Tuning a helical minibinder against proteasome activator complex subunit 1

A phenylalanine on a helix of proteasome activator complex subunit 1 is the landmark of this binding site: side chains from the first and third helices of an 89-residue minibinder gather around its ring. All structures here are models, and every effect on binding is a computed estimate that has not been tested by experiment.

Target sequence: MATLRVQPEAQAKVDVFREDLCTKAENLLGSYFPKKISELDAFLKEPALNEINLNNLKAPLDIPIPDPAKEKEKEERKKQQEKEDKSEKKKGEDEDKGPPCGPVNCNEKIVVLLQRLKPEIKDVIEQLNLEKVFELMTSLHTKLEGFHTQISKYFSERGDAVTKAAKQPHVGDYRQLVHELDEAEYRDIRLMVMEIRNAYAVLYDIILKNFEKLKKPRGETKGMIY

Starting binder: SEAQALWDDFFVRGYDIIQRIKAARGDKARQRELRQELRDLIKSHARQYFALLDRQLGDSEDDQDEKIAAQIWTLLVAKVLMAEADSLQ

Computed backbone of the complex, before any changes:
């Protein structure tokens, strides 16, 4: 293999540059991975991820339940309109059938946890997005990428459940379904944090076990000086 | 070794680009161009180095772990190099 030829003094400057970069990269390895593992361990120990009383996770569902008397009155007006349409032809002006409903918010406690989790999903995936790491750890990469899809699915399913609860507000099972989705997401968030921490631990262990081979590529068989 | 030659070339070229970024201090447009050249160098180096490892190493668990470690190390070196480039504004 033809290699670059460099004057001795220029090579000395390059060697200093190389050693400085490699020392900084080694320091980054020794700070970044342990820091991530420690931060995620701490996150797993926080009260927010260790809620024992799941009633504390319930979000307000400010969906009005219609007054039975007013619903009866509406129903009688509709029956009268149907009679009049047969004789007079009137067209339906009011096909809007649900009671008025203000905004129904996301579960704030779940959203706060997801706001903390999403950057961690992004950060660990960035470690795995190098072409070769992706090939060699496809199962892990696929699992972590699936966390993005799981989060999107939660909001979609919760939105659907809230919509059903708003359309049929007298059916308490639809309200309970929203709470059940939130409880399931809460448990899944803890599992995702744990999986991300474990991914960093595996990567860190792999690097440490192979570090001497990486640190001195110019003399792999005898690159260990100490 | 062939790996050593690839890394030697990377550091020679990386050093040159860093010196050119230093010389372009105050010229934000030129520094952006040079930082892109540095990203391109990193990508080219990583491609060549990982192709070399694919030829030299097999599919054993230990060999796969070595390939993983090599890629993460290359990323760490690249992160430090780009941080150096970014600090030279």
């Amino acid at each position: 293999m033809a290699t670059l030829r460099v004057q001795p003094e220029a090579q000395a400057k390059v060697d200093v540059f190389r050693e400085d970069l490699c020392t900084k990269a080694e320091n980054l390895l020794g700070s970044y991975f342990p820091k991530k593992i420690s931060e995620l361990d701490a996150f797993l120990k926080e009260p927010a991820l260790n809620e024992i009383n799941l009633n504390n996770l319930k979000a307000p569902l400010d969906i009005p339940i219609p007054d039975p008397a007013k619903e009866k009155e509406k129903e009688e007006r509709k029956k009268q309109q149907e009679k009049e349409d047969k004789s007079e032809k009137k067209k339906g002006e009011d096909e809007d059938k649900g009671p008025p409903c203000g905004p129904v918010n996301c579960n704030e406690k779940i959203v706060v946890l997801l706001q903390r989790l999403k950057p961690e999903i992004k950060d660990v995936i960035e470690q795995l997005n190098l072409e070769k790491v992706f090939e060699l750890m496809t199962s892990l990469h696929t699992k972590l990428e699936g966390f993005h899809t799981q989060i999107s699915k939660y909001f979609s399913e919760r939105g659907d459940a809230v919509t059903k609860a708003a359309k049929q507000p007298h059916v308490g099972d639809y309200r309970q379904l929203v709470h059940e989705l939130d409880e399931a997401e809460y448990r899944d968030i803890r599992l995702m944090v744990m999986e991300i921490r474990n991914a960093y631990a595996v990567l860190y262990d792999i690097i440490l076990k192979n570090f001497e081979k990486l640190k001195k590529p110019r003399g792999e068989t005898k690159g260990m000086i100490y | 070794s062939e790996a050593q030659a690839l890394w030697d070339d990377f550091f020679v070229r990386g050093y040159d680009i860093i010196q050119r970024i230093k010389a372009a201090r105050g010229d934000k447009a030129r520094q952006r161009e040079l930082r892109q050249e540095l990203r391109d160098l990193i990508k080219s180096h990583a491609r060549q180095y990982f192709a070399l490892l694919d030829r030299q190493l097999g599919d054993s668990e230990d060999d796969q772990d070595e390939k993983i470690a090599a890629q993460i190390w290359t990323l760490l070196v690249a992160k430090v190099l780009m941080a150096e480039a970014d600090s030279l504004q």

At the outset, binder helix 1 covers that phenylalanine, Phe17, while helix 3 lays Ile68, Ile72 and Trp73 against a largely hydrophobic target surface. Each variant makes replacements in the best binder so far, called the parent sequence, and is compared with it.

Gln4→Glu with Phe11→Tyr leaves predicted affinity about the same, and neither is kept. Both lie in helix 1. Position 4 only grazes target Pro217 either way, while the tyrosine keeps the old ring's contacts with target Arg18 and Leu21 but loses Phe17.

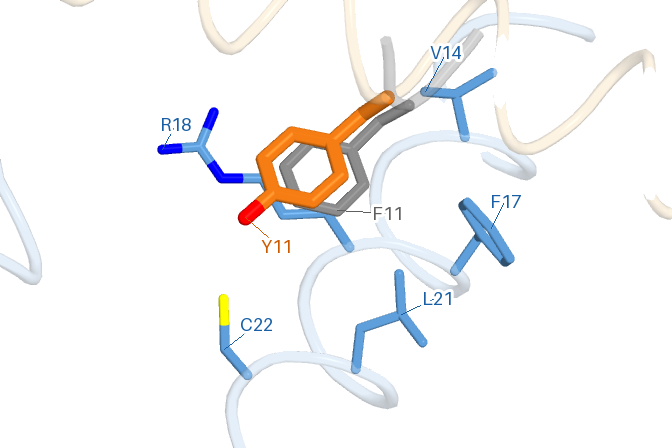
Binder Phe11→Tyr near target Phe17, Arg18 and Leu21, with the old side chain gray, the new one orange and target residues blue. The close-ups each come from a single predicted structure, whose polar contacts are dashed; the discussion ignores those that don't recur across predictions.

Pairing Gln4→Glu with Tyr15→His also scores level with the parent sequence, which stays. The smaller histidine ring in helix 1 no longer reaches target Lys13 but still covers Val14 and Phe17, which may be the more useful contacts.

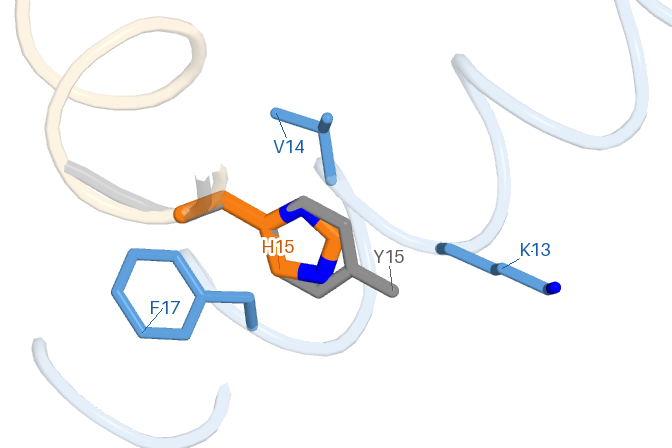
Binder Tyr15→His beside target Lys13, Val14 and Phe17.

With Gly14→Ala and Leu76→Met, predicted affinity increases, and both enter the parent sequence. In helix 1, alanine rests against target Phe17, which glycine hardly reached, although binder Phe11 loses its contact with that ring. In helix 3, methionine meets target Leu28 and Leu29 just as leucine did. Alanine's added methyl group and greater helix propensity offer a plausible explanation, but the two effects cannot be separated.

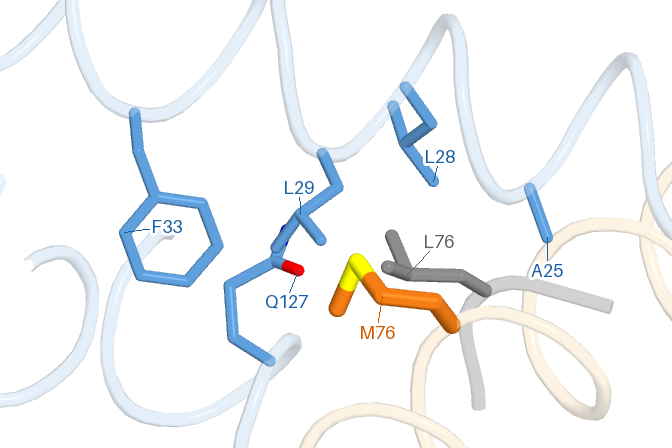
Binder Leu76→Met among target Ala25, Leu28, Leu29 and Phe33.

Met76→Ser is predicted to boost binding and is carried forward. Serine gives up target Leu28, retains Leu29 and forms a hydrogen bond to the backbone of Ala25. Elsewhere, binder helix 2 engages target Lys132 through Phe50 and a salt bridge from Asp54, while some contacts lapse, including the bridge from binder Glu84 to target Lys24. A small polar side chain may let the binder settle differently, even beside hydrophobic neighbors.

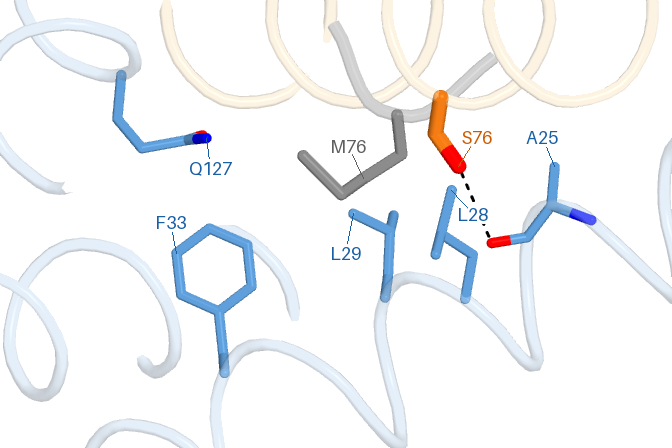
Binder Met76→Ser with target Ala25, Leu28 and Leu29.

The variant carrying Gln64→Trp and Gln71→Tyr scores below the parent sequence and is dropped. On helix 3, tryptophan touches target Leu136 as glutamine did. Tyrosine preserves the backbone hydrogen bonds to target Glu131 and Lys132 and adds packing against Glu131, but binder Ile68 loses target Val133. The extra bulk may disturb the fit, though neither ring can be singled out.

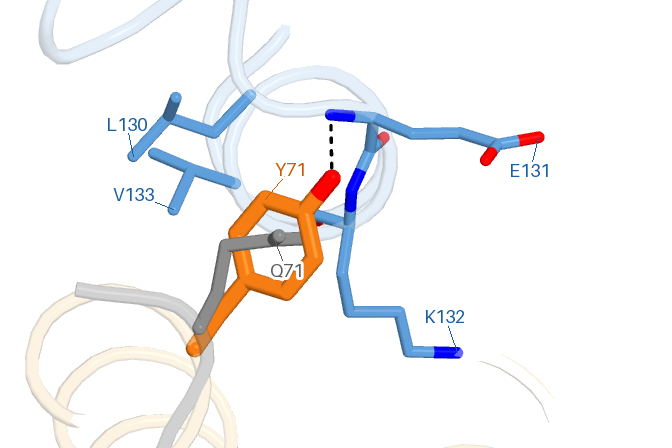
Binder Gln71→Tyr alongside target Leu130, Glu131, Lys132 and Val133.

Val80→Ile with Glu84→Gln makes little difference to predicted binding, so the parent sequence stands. Near the end of helix 3, isoleucine adds target Leu28 to valine's contacts with Leu21, Lys24 and Ala25. Glutamine forms a hydrogen bond to target Asp20, whereas glutamate merely brushed Lys24. Additional contacts do not necessarily raise predicted affinity.

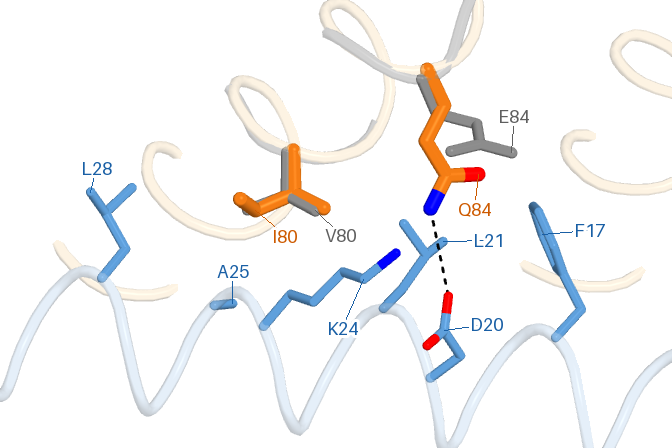
Binder Val80→Ile and Glu84→Gln facing target Asp20, Leu21, Lys24, Ala25 and Leu28.

After Asp9→Glu, predicted affinity is essentially unchanged, and aspartate is retained. This helix 1 position loses its contact with target Met1, while binder Asp65 gains a salt bridge to target Lys209. The changes may offset each other, or both may matter little.

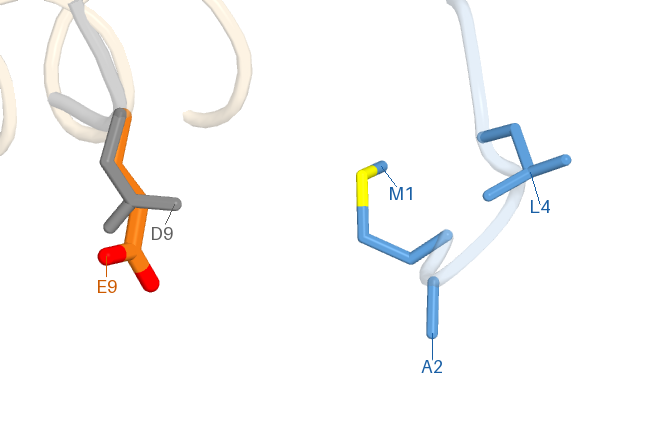
Binder Asp9→Glu near target Met1, Ala2 and Leu4.

Asp54→Gln is predicted to diminish binding and is not adopted. The neutral amide cannot maintain helix 2's salt bridge to target Lys132 and only skims Phe134. The binder shifts, its Phe50 moving from target Lys132 to Val133 and Phe134, and helix 3 loses some packing. This single replacement suggests that the charge pair helps position the binder.

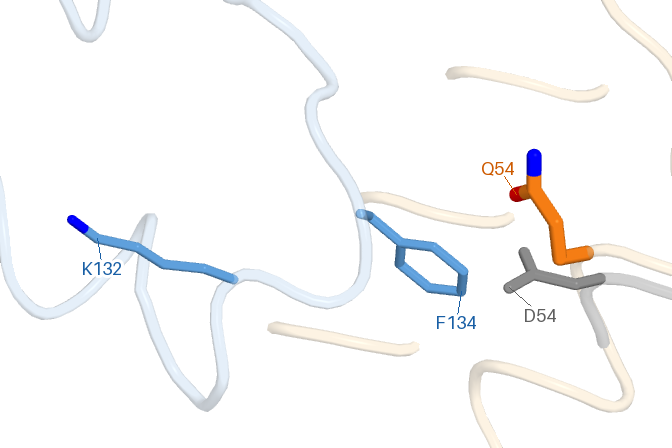
Binder Asp54→Gln with target Lys132 and Phe134.

With Asp16→Ser and Ser76→Ile, the modelled interface deteriorates, and both are discarded. Position 16 in helix 1 has no consistent target contact in either form. Isoleucine lies against target Ala25 and Leu28 but lacks serine's hydrogen bond. Binder Asp54 also loses its bridge to target Lys132, although binder Glu84 regains one to Lys24. Position 76 is the likelier cause, but it is not isolated here.

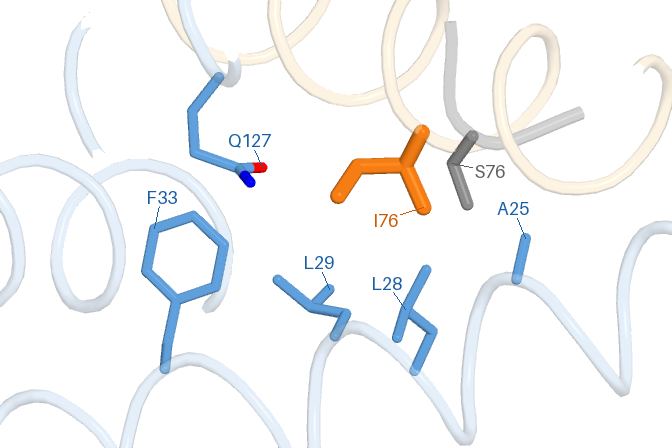
Binder Ser76→Ile among target Ala25, Leu28 and Leu29.

When Tyr15→Gln accompanies Ile18→Val, predicted binding is weaker, and the parent sequence is retained. Both helix 1 positions still touch target Phe17, and glutamine keeps Val14 while losing Lys13. Histidine also lost Lys13 without an evident cost, so that contact alone is an unlikely explanation. Removing the ring, shortening its neighbor, or both may leave Phe17 less well covered.

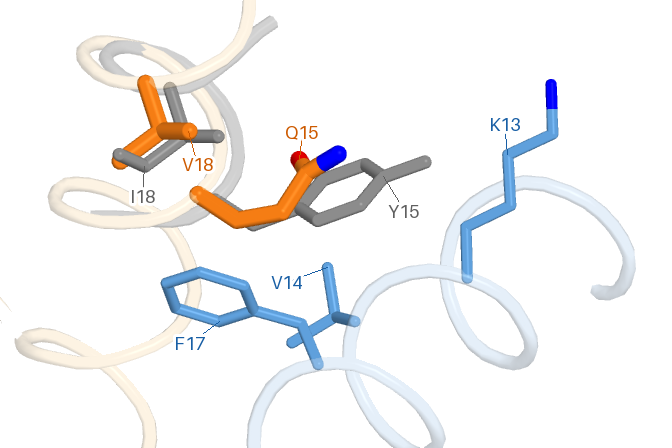
Binder Tyr15→Gln and Ile18→Val beside target Lys13, Val14 and Phe17.

Leu75→Asn with Glu84→Arg scores above the parent sequence and takes its place. Both sit in helix 3, where asparagine maintains leucine's contact with target Leu130. Arginine replaces a glancing contact with target Lys24 by a salt bridge to Asp20, though it also brings positive charge near that lysine. Binder Ile72 gains target Leu203, while contacts with target Glu131 and Val133 thin out. The new bridge may outweigh the repulsion, but the gain belongs to the pair.

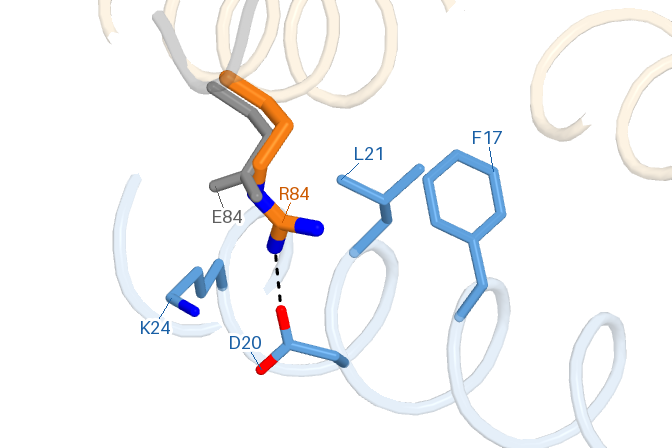
Binder Glu84→Arg near target Phe17, Asp20, Leu21 and Lys24.

Phe11→Leu and Val12→Leu together leave predicted affinity about where it was, and neither is carried forward. Binder Leu11 keeps target Arg18 but loses the ring's contacts with Leu21 and Cys22, and position 12 remains at the fringe. New contacts from binder Val77 to target Leu21 and binder Arg84 to target Phe17 may compensate.

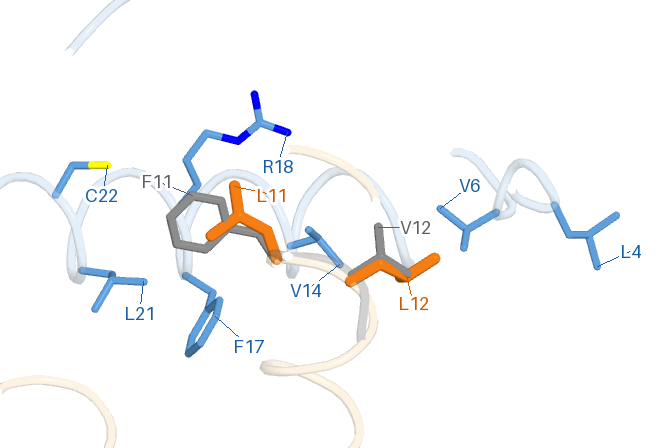
Binder Phe11→Leu and Val12→Leu with target Val14, Arg18, Leu21 and Cys22.

On its own, Ile18→Val scores on a par with the parent sequence, so isoleucine stays. The shorter side chain still reaches target Phe17. This points toward Tyr15→Gln as the liability in the earlier pair, although the parent sequence has changed since then.

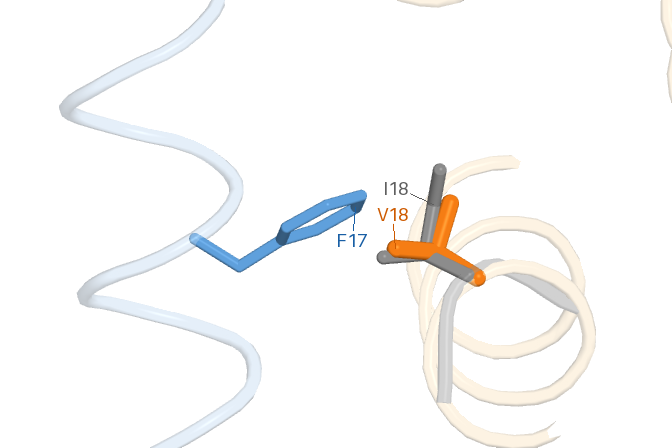
Binder Ile18→Val next to target Phe17.

With Asp54→Pro and Ile68→Val, predicted affinity decreases sharply, and the variant is set aside. Proline touches target Phe134 in place of the salt bridge to Lys132, and binder Phe50 moves to target Leu130. Valine retains isoleucine's contacts with target Leu136, Met137 and Ile206, but nearby binder residues Gln64 and Ala69 lose packing. Proline removes both a charge and a backbone hydrogen-bond donor, so it may distort helix 2. The smaller valine could also contribute.

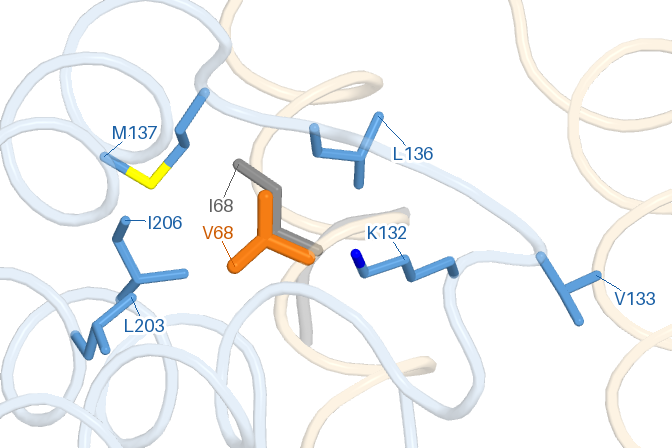
Binder Ile68→Val among target Val133, Leu136, Met137 and Ile206.

Combining Phe11→Tyr with Ser76→Leu gives weaker predicted binding, and the parent sequence remains. Tyrosine keeps target Arg18 and Leu21 but loses Cys22, and binder Asp8 loses its salt bridge to Arg18. Leucine recovers target Leu28 at the expense of the hydrogen bond to Ala25. Since Phe11→Tyr appeared earlier in a neutral pair, the loss of serine is the more probable cause.

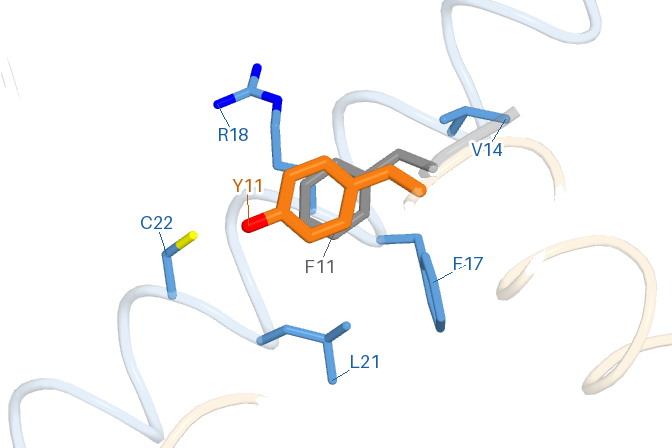
Binder Phe11→Tyr beside target Arg18, Leu21 and Cys22.

The best design overall carries Gly14→Ala, Leu75→Asn, Leu76→Ser (by way of methionine) and Glu84→Arg. It scores far above the starting binder, and its interface is predicted with confidence.

Final binder: SEAQALWDDFFVRAYDIIQRIKAARGDKARQRELRQELRDLIKSHARQYFALLDRQLGDSEDDQDEKIAAQIWTNSVAKVLMARADSLQ

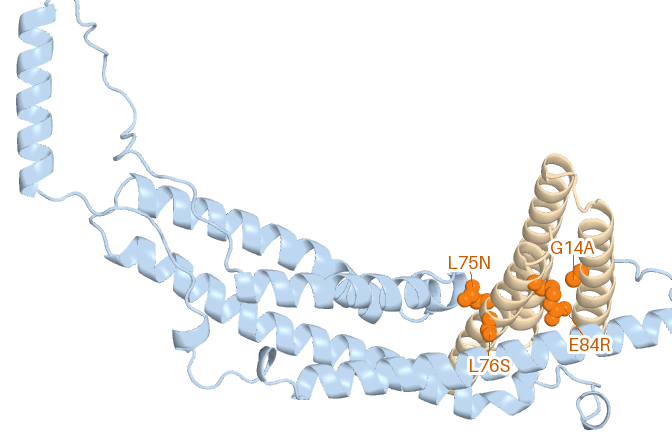
The final complex, with the target pale blue, the binder pale orange and side chains that differ from the start as orange spheres.

The predictions favor a binder whose third helix supplies a hydrophobic core: Ile68 against target Leu136, Met137 and Ile206, Ile72 against Phe33, Leu203 and Ile207, and Trp73 against Ala25, Phe211 and Leu214. The case for Ile72 and Trp73 rests on contacts alone, as neither is replaced. On helix 1, the models favor covering target Phe17 with Ala14, a ring at position 15 and a branched aliphatic side chain at 18, while positions 4, 9, 11 and 12 appear more tolerant.

Around that core, the clearest predicted preferences are a small hydrogen-bond donor at binder position 76 for the backbone of target Ala25, and an acid at 54 for target Lys132. Binder Arg84, facing target Asp20, is favored in combination with Asn75. The predictions argue against neutralizing position 54 or putting proline there, returning a large hydrophobic side chain to 76, and placing bulky aromatics at 64 and 71 together.